The target was VapC, a bacterial ribonuclease from a family best known as the toxins of toxin–antitoxin systems. The binding site lay mainly on two of its loops and the adjoining helices. One loop carried neighbouring aspartates and a proline, and the other ran from a pair of arginines into a mostly nonpolar stretch.

Target sequence: MIVLDTHIWVWWVNDDPALAREKKELLRANLDAGLGVSMISCWEVAKLVEKRRLALTVLVEAWLDAARASPGVYLLPLKPRIAAASTQLPQPFHNDPADQVIVATARRWDCPLATDDERILHYPHVKLAWPR

Starting design, a 74-residue minibinder: MIPAVVNINLSDDGRSWVVVFAFRRPDGRVERRPIAEFRFVEDAQRYYRENRAEIARRAAALGLELKLFPGDQQ

This is the structural model for those sequences.
């Protein structure tokens, strides 16, 4: 399974060219193993829309309903152990609650994380789906 | 034909919402070509929802093949 960060999930669902062709092909090749998405990414998408940092072609609730139902996508629960682990990540890690939960989710499942966030790409305590 | 999607982006000055064709050029660069601009995001969303056939024809005229978002069914 590959865990997606929030922006990778949005680009994947929308087929956005910001996600490079090689990365789309890698995710497509892993549909059978699954693409994991933290429940926190649902909140983060809604928050990005509220803050006008993301605009979707449909209402955010409709987007979330379609995106979570995409073939090969699995919403991963924010279990109590993951919530606790997100505040106890090996330091240093930047102070972003959604990133902390997403990284803790990938670590708990022992799965590579797909991200283009440079801060996470330089974090040595999570497996990455692709290098920087 | 070049694969493309429709995005809604905030304008450079932050005062309007621009409906764009987003696609990767053959040279690898991402291009976001404006097709309509609105003061409010709800109007941009309505324009897209209500004009999908015309938007698809405009894309085809530019050599672009639109990929639809799975939730965009009529």
């Amino acid at each position: 399974m590959i865990v997606l960060d929030t922006h990778i999930w949005v680009w994947w669902v929308n087929d956005d060219p910001a996600l490079a062709r090689e990365k789309k092909e890698l995710l497509r090749a892993n549909l059978d193993a699954g693409l994991g998405v933290s429940m926190i990414s649902c909140w983060e998408v809604a928050k990005l829309v509220e803050k006008r940092r993301l605009a979707l072609t449909v209402l955010v609730e409709a987007w979330l309903d379609a995106a979570r139902a995409s073939p090969g996508v699995y919403l991963l629960p924010l279990k109590p152990r993951i919530a606790a682990a997100s505040t106890q990540l090996p330091q240093p890690f930047h102070n972003d609650p959604a990133d902390q939960v997403i990284v803790a989710t990938a670590r708990r499942w022992d799965c590579p994380l797909a991200t283009d966030d440079e801060r996470i790409l330089h974090y040595p305590h999570v497996k990455l789906a692709w290098p920087r | 034909m070049i694969p493309a999607v429709v995005n809604i982006n905030l304008s450079d000055d932050g005062r309007s919402w621009v409906v764009v064709f987003a696609f990767r050029r053959p040279d690898g660069r991402v291009e976001r070509r404006p097709i309509a601009e609105f003061r409010f995001v709800e109007d941009a969303q309505r324009y897209y929802r209500e004009n999908r056939a015309e938007i698809a024809r405009r894309a085809a005229a530019l050599g672009l093949e639109l990929k639809l978002f799975p939730g965009d069914q009529q």

Every structure and binding outcome described here was computed, and none was measured.

In the starting model, the binder met the acidic loop with Val5 against target Asp15, Asn7 and Arg32 at target Asp16, and Ala22, Arg24 and Val30 around target Pro17. Binder Ile8, Trp17, Gln45 and Tyr48 lined the other loop, from target Arg52 to Thr57. Binder Phe69 rested on a hydrophobic patch formed by target Val13, Val58, Trp63 and Ala66. Each candidate was made by mutating the working design, the best binder so far, and was compared with it.

## Candidate 1: position 73

Mutating glutamine 73 to glutamate left predicted binding about the same. The residue sat in the binder's C-terminal loop and had no lasting contact with the target in either form, so the added negative charge probably had nothing to act on. The mutation was not kept.

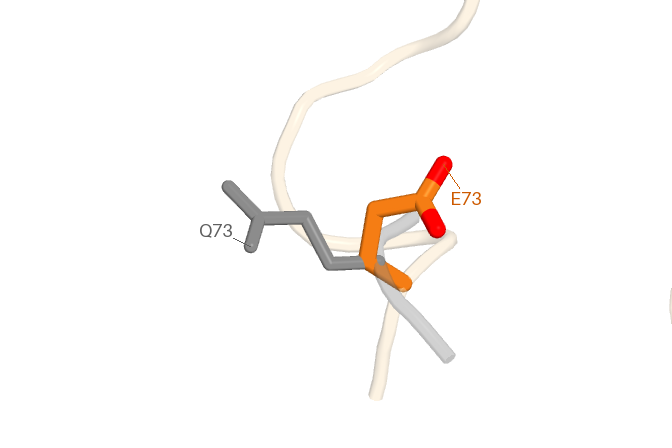
Glutamine 73 to glutamate, with the old side chain in gray and the new in orange; target residues, blue in the close-ups, were too distant to be drawn here. In every panel, a dashed line is a polar contact in that particular model; the text follows the consensus of the predictions, so the two can differ.

## Candidate 2: position 23

With phenylalanine 23 to leucine, in the second strand, the candidate was expected to bind about as well as the working design. Both side chains only grazed target Pro17. The neighbouring binder Arg24 gained packing against that proline, to no evident benefit. The aromatic ring seemed dispensable for the interface, but the working design stayed as it was.

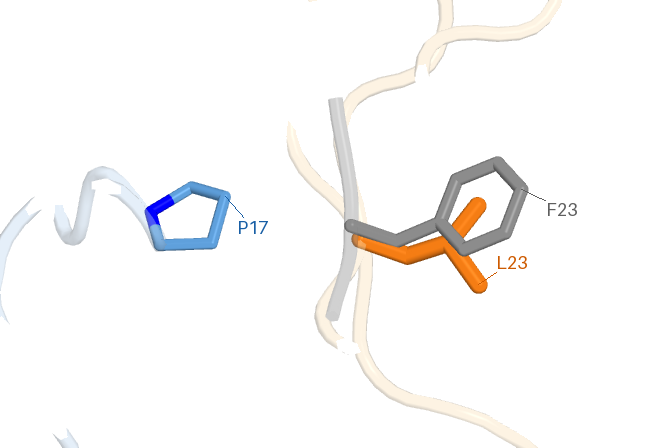
Phenylalanine 23 to leucine, beside target Pro17.

## Candidate 3: positions 30 and 45

Valine 30 to phenylalanine and glutamine 45 to asparagine together gave what was expected to be a weaker binder. Val30, in the third strand, had rested on target Pro17, and Gln45, in the helix, had hydrogen-bonded to the backbone of target Leu56. The candidate could not be placed reliably on the target, so its contacts were unknown. The ring may have crowded the proline, or the shorter amide may have fallen short of the backbone. Neither mutation was kept.

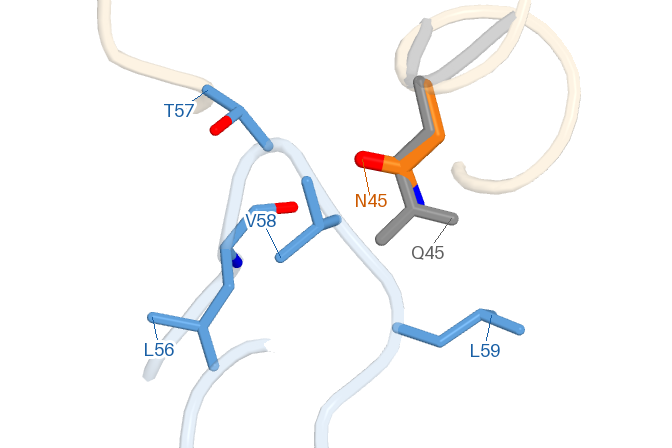
Glutamine 45 to asparagine, overlaid on the working design's pose, with target Leu56, Thr57, Val58 and Leu59.

## Candidate 4: positions 18 and 72

Pairing valine 18 to isoleucine with aspartate 72 to glutamate made no clear difference to expected binding. Position 18, in the second strand, had no stable target contact before or after. In the C-terminal loop, Asp72 had only brushed target Thr57 and Val58, whereas Glu72, longer by a methylene, hydrogen-bonded to Thr57. That new bond did not translate into an overall gain, and the pair was set aside.

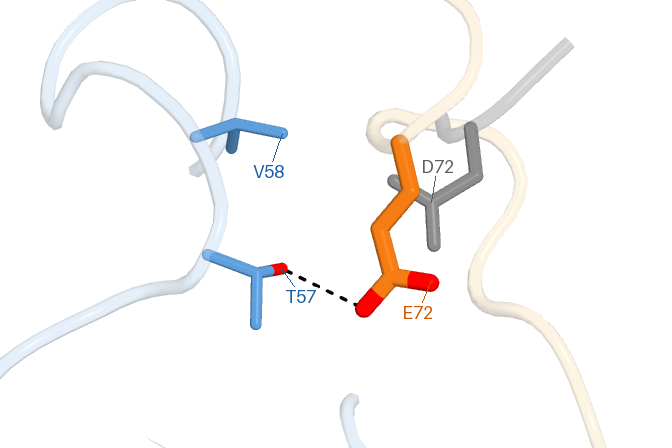
Aspartate 72 to glutamate, with target Thr57 and Val58.

## Candidate 5: positions 30 and 32

This candidate combined valine 30 to isoleucine with arginine 32 to isoleucine and was expected to be a weaker binder. Both positions lay in the third strand, where Val30 had touched target Pro17 and Arg32 had formed a salt bridge with target Asp16. No dependable binding geometry emerged. Isoleucine cannot pair with a carboxylate, which made the lost charge a plausible cause, although extra bulk at position 30 could also have contributed. Both mutations were dropped.

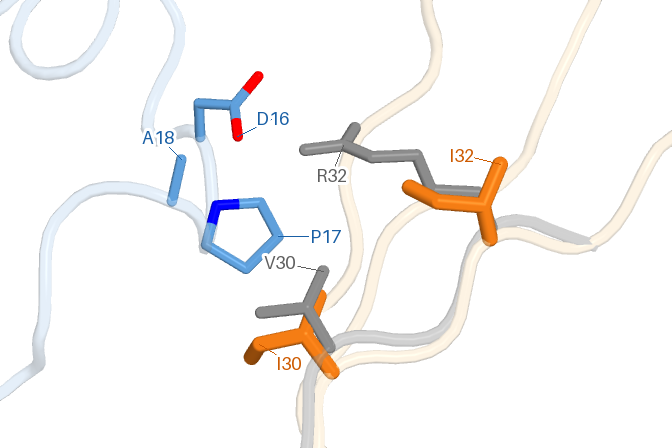
Valine 30 to isoleucine and arginine 32 to isoleucine, overlaid on the working design's pose, with target Asp16, Pro17 and Ala18.

## Candidate 6: position 32

A weaker binder was expected from arginine 32 to leucine alone. The mutation removed the positive charge that had paired with target Asp16, and the binder's placement became uncertain. With nothing else altered, this suggested that a branched hydrocarbon could not stand in for the long, charged side chain. Arg32 stayed.

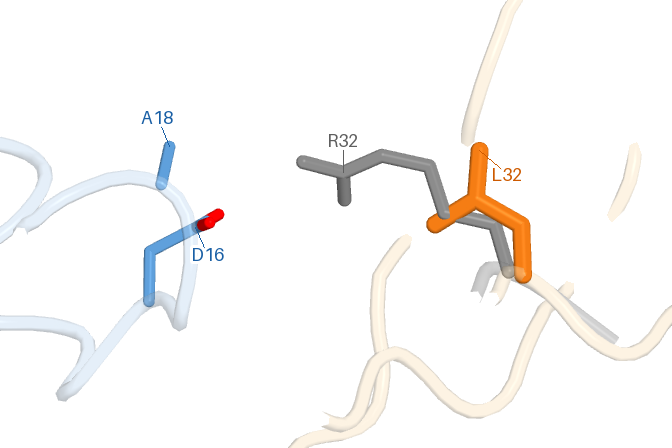
Arginine 32 to leucine, overlaid on the working design's pose, with target Asp16 and Ala18.

## Candidate 7: position 7

After asparagine 7 to leucine, in the first strand, the candidate was expected to be a much stronger binder. Asn7 had hydrogen-bonded to target Asp16, and Leu7 lay against the same residue instead. Elsewhere, Glu42 in the binder's helix gained a salt bridge with target Arg52.

An exposed hydrogen bond often contributes little, because water can satisfy both partners. With binder Arg32 already answering the charge of target Asp16, nonpolar packing may have been the better use of position 7. The new salt bridge suggested that the binder had also settled differently against the other loop. This candidate became the working design.

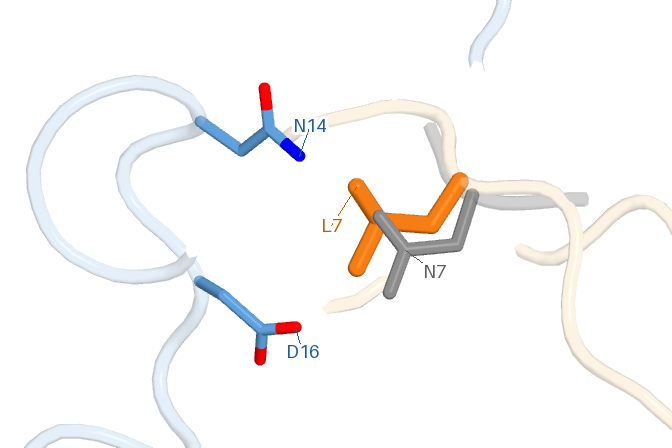
Asparagine 7 to leucine, with target Asn14 and Asp16.

## Candidate 8: position 32

Arginine 32 to methionine was expected to make a much weaker binder than the new working design. The salt bridge with target Asp16 disappeared, and Met32 found no lasting contact to replace it. Methionine is long and flexible like arginine but uncharged, so reach alone was apparently insufficient. The mutation was discarded.

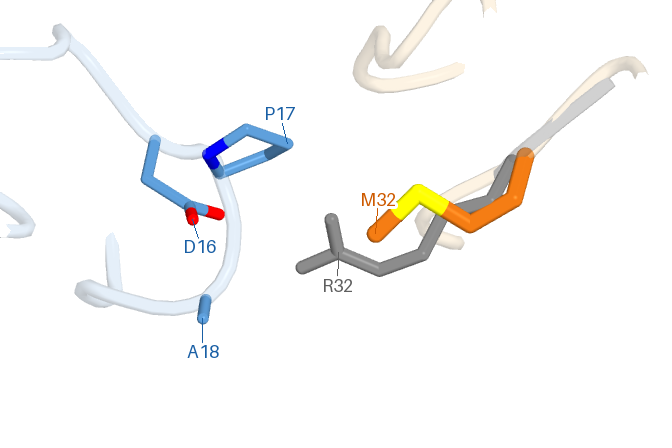
Arginine 32 to methionine, with target Asp16, Pro17 and Ala18.

## Candidate 9: positions 7 and 23

Leucine 7 to tyrosine came with phenylalanine 23 to tyrosine, and a much weaker binder was expected. Leu7 had pressed against target Asp16, while Phe23 had scarcely reached target Pro17. The new complex was too uncertain for its contacts to be read. A large phenolic ring may not have fitted where leucine did, but an effect of the added hydroxyl at position 23 could not be excluded. Neither tyrosine went forward.

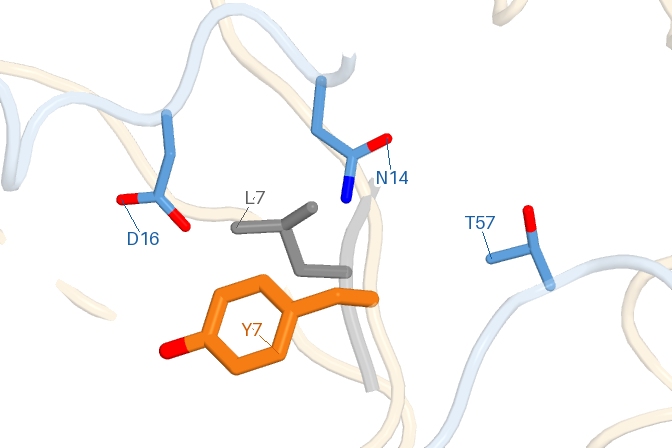
Leucine 7 to tyrosine, with target Asn14, Asp16 and Thr57.

## Candidate 10: position 32

The candidate carrying arginine 32 to alanine was expected to be a far weaker binder. Ala32 made no steady contact with the target, and binder Leu7 also lost its packing against target Asp16. The arginine may therefore have helped hold the neighbouring packing in place as well as supplying a charge. Small and large nonpolar replacements had now fared poorly, and Arg32 was retained.

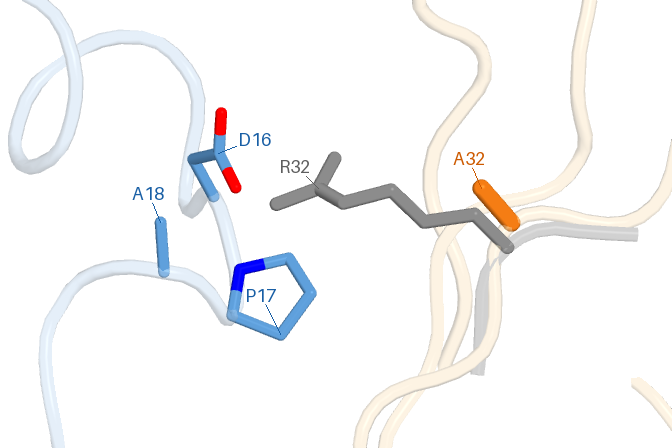
Arginine 32 to alanine, with target Asp16, Pro17 and Ala18.

## Candidate 11: positions 48 and 72

Tyrosine 48 to arginine, together with aspartate 72 to alanine, was expected to yield a much weaker binder. Tyr48, in the helix, had lain against target Thr57, and Asp72 had made glancing contact with target Thr57 and Val58. The candidate had no trustworthy bound arrangement. Exchanging an aromatic face for a flexible cation may have suited this uncharged stretch poorly, though the two mutations could not be judged separately. Both were left behind.

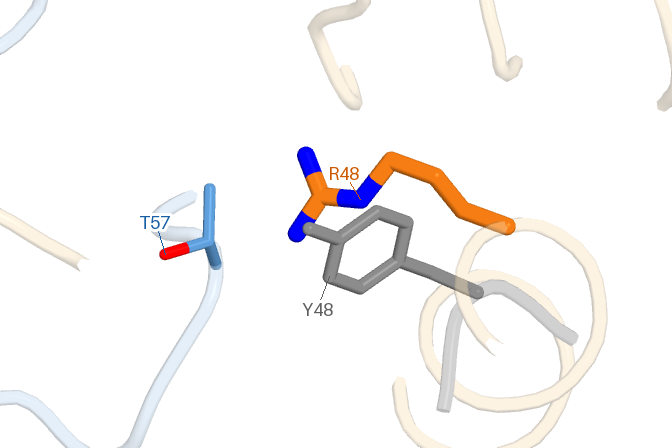
Tyrosine 48 to arginine, beside target Thr57.

## Candidate 12: positions 30 and 72

With valine 30 to alanine and aspartate 72 to glutamate, the candidate was expected to be a stronger binder. Ala30 still touched target Pro17, while Glu72 hydrogen-bonded to target Thr57 and packed against Val58. Binder Arg24 also gained a hydrogen bond to the backbone of target Leu19 and contact with target Arg21.

The smaller residue at position 30 may have let the strands sit closer to the target, while the longer acid secured the binder's tail. Neither could take sole credit, since Ala30 was not tried alone and Glu72 had brought no gain in the different setting of candidate 4. Both joined Leu7 in the working design.

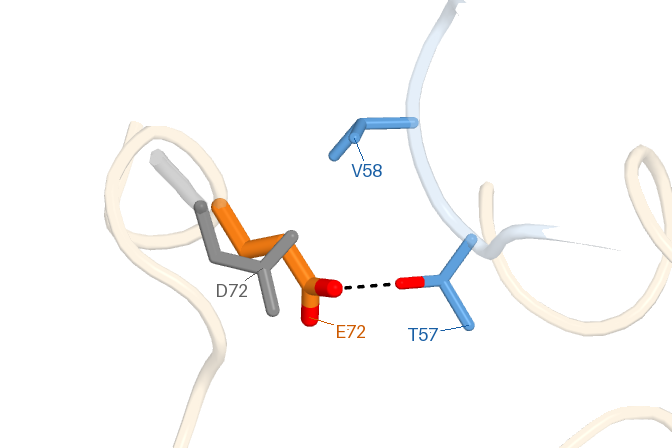
Aspartate 72 to glutamate, shown with target Thr57 and Val58.

## Candidate 13: position 42

Changing glutamate 42 to tryptophan gave what was expected to be a far weaker binder. Glu42 had formed a salt bridge from the helix to target Arg52, whereas Trp42 simply lay against that arginine. Aromatic rings can interact well with arginine, but here the indole seemed a poor substitute for an opposite charge. Glu42 was kept.

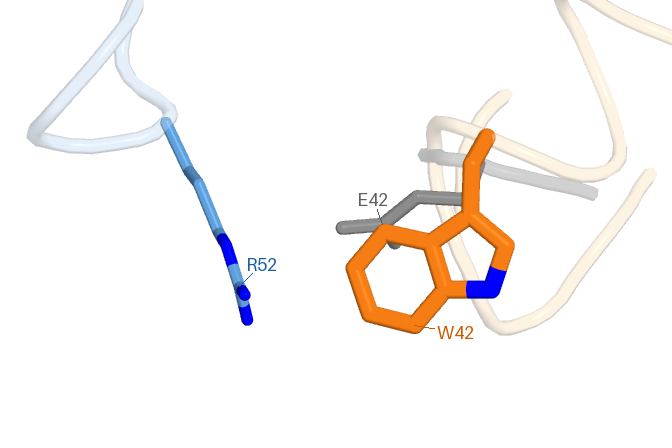
Glutamate 42 to tryptophan, beside target Arg52.

## Candidate 14: positions 29 and 41

Arginine 29 to glutamate and valine 41 to alanine produced a binder expected to be neither stronger nor weaker. Position 29, in the third strand, had no persistent target contact with either charge. In the helix, Val41 had leaned on target Arg52, while Ala41 only skimmed target Ala55. That packing appeared to matter little, unless the two mutations offset each other. The working design was unchanged.

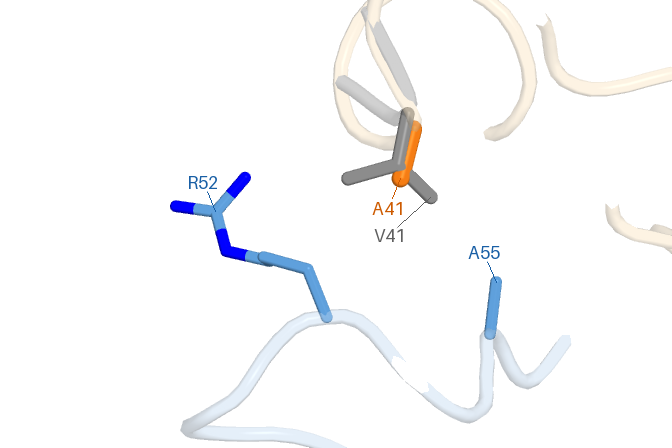
Valine 41 to alanine, with target Arg52 and Ala55.

## Candidate 15: position 5

Valine 5 to asparagine, in the first strand, was expected to make the binder weaker. Val5 had packed against target Asp15, and Asn5 instead hydrogen-bonded to the backbone of target Asn14 and Asp15. Those bonds may not have repaid the cost of stripping water from the amide, and asparagine also favors a strand less than valine does. The mutation was not adopted.

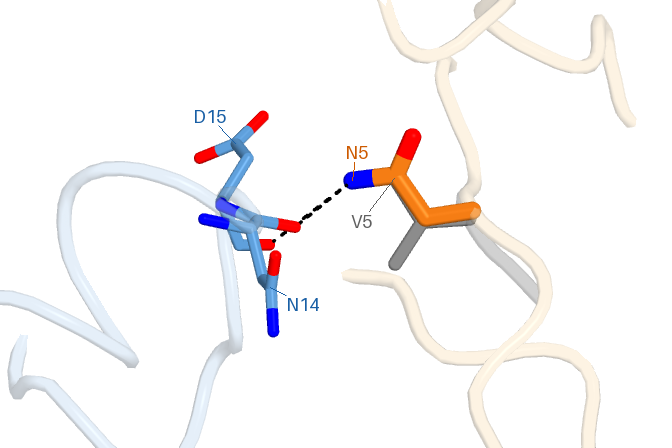
Valine 5 to asparagine, with target Asn14 and Asp15.

## Candidate 16: position 69

For phenylalanine 69 to isoleucine, predicted binding was essentially unchanged. Phe69 had covered target Val13, Val58, Trp63 and Ala66, whereas Ile69 sat against target Asn14. The adjacent binder Pro70 took up contact with target Val13 and Ala66, so the loop seemed able to rearrange and keep part of the patch covered. Phe69 remained in the working design.

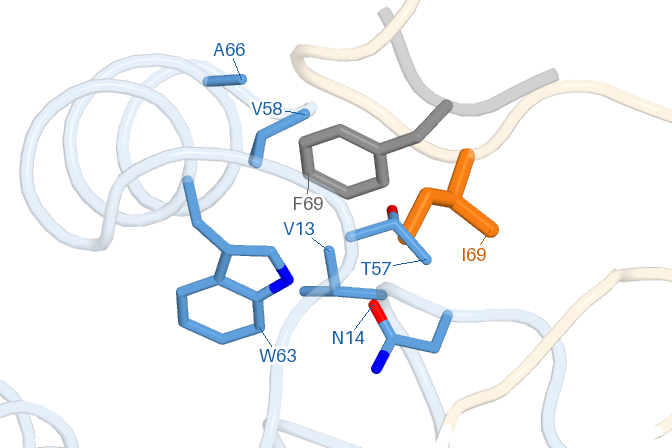
Phenylalanine 69 to isoleucine, with target Val13, Asn14, Thr57, Val58, Trp63 and Ala66.

## Candidate 17: positions 17 and 42

Combining tryptophan 17 to tyrosine with glutamate 42 to tryptophan was expected to give a weaker binder. Trp17, in the second strand, had spanned target Arg52, Leu54 and Ala55, but Tyr17 retained only Ala55. The salt bridge to target Arg52 was gone, and Trp42 had no stable contact.

Other parts shifted too. Binder Leu7, Leu10 and Gln45 gained packing against target Asn14, Arg53 and Thr57, respectively, while binder Phe69 left target Val58 and binder Glu72 lost its hydrogen bond to target Thr57. The setback was smaller than with Trp42 alone, so it could not be taken as evidence against Tyr17. Neither mutation was kept.

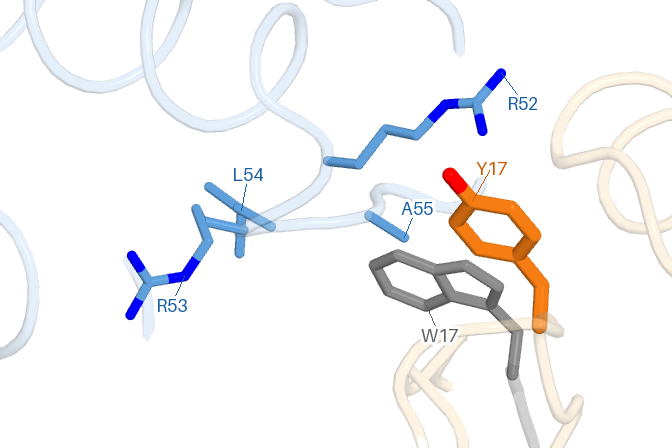
Tryptophan 17 to tyrosine, with target Arg52, Arg53, Leu54 and Ala55.

## Candidate 18: position 24

With arginine 24 to valine, in the second strand, a weaker binder was expected. Arg24 had hydrogen-bonded to the backbone of target Pro17 and Leu19 and lain against target Arg21, despite their like charges. Val24 hardly reached Pro17. Losing the backbone bonds and packing probably outweighed any relief from repulsion, and the arginine stayed.

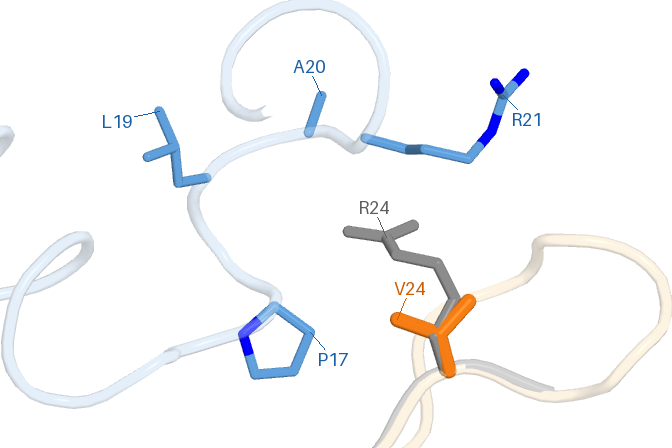
Arginine 24 to valine, with target Pro17, Leu19, Ala20 and Arg21.

## Candidate 19: positions 8 and 48

The candidate with isoleucine 8 to lysine and tyrosine 48 to methionine was expected to be a much weaker binder. Ile8, in the first strand, had contacted target Ala55 and Thr57, with binder Tyr48 against the same threonine. The modelled binder found no convincing position on the target. A charge on this largely nonpolar surface, the missing ring, or both may have been responsible. The pair was rejected.

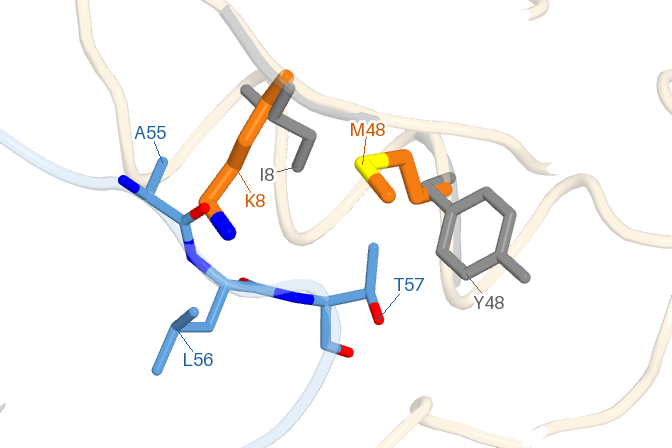
Isoleucine 8 to lysine and tyrosine 48 to methionine, overlaid on the working design's pose, with target Ala55, Leu56 and Thr57.

## The final design

The best design was candidate 12, which carried asparagine 7 to leucine, valine 30 to alanine and aspartate 72 to glutamate. It was expected to be a much stronger binder than the starting design, and its interface was modelled with confidence.

Final sequence: MIPAVVLINLSDDGRSWVVVFAFRRPDGRAERRPIAEFRFVEDAQRYYRENRAEIARRAAALGLELKLFPGEQQ

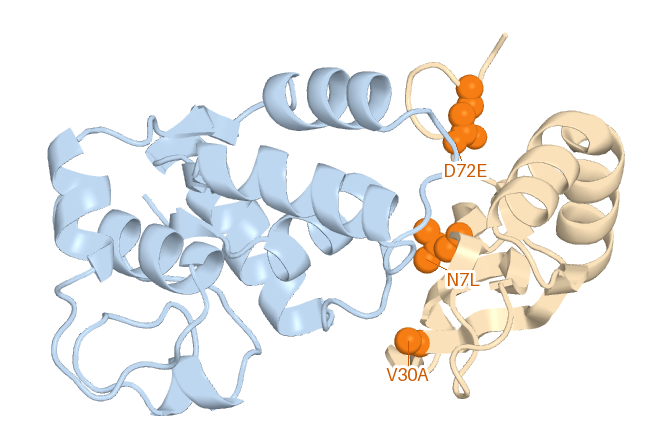
The whole final complex, with the target in pale blue, the binder in pale orange and the side chains that differ from the start as orange spheres.

## What the predictions favored

The predictions most clearly favored an opposite charge facing each target loop: binder Arg32 for target Asp16, and binder Glu42 for target Arg52. Along the acidic loop they also favored a long hydrogen-bond donor, binder Arg24, reaching the target backbone, and aliphatic side chains at binder positions 5 and 7. Binder Lys67 paired with target Asp15 in the final model but was never varied.

A small residue at binder position 30 and glutamate at 72 were favored as a pair. Binder Ile8, Trp17, Gln45 and Tyr48 supplied packing and a backbone hydrogen bond along target Arg52 to Thr57, although their individual importance remained unresolved because each was mutated only in combination. There appeared to be more freedom at binder positions 18, 23, 29, 41, 69 and 73, at least for the substitutions that left predicted binding unchanged.

The predictions argued against replacing binder Arg24, Arg32 or Glu42 with nonpolar residues, and against asparagine at position 5 or 7, even though it formed hydrogen bonds at both. More tentatively, from paired mutations, they disfavored aromatic bulk at binder positions 7 and 30 and positive charge at positions 8 and 48.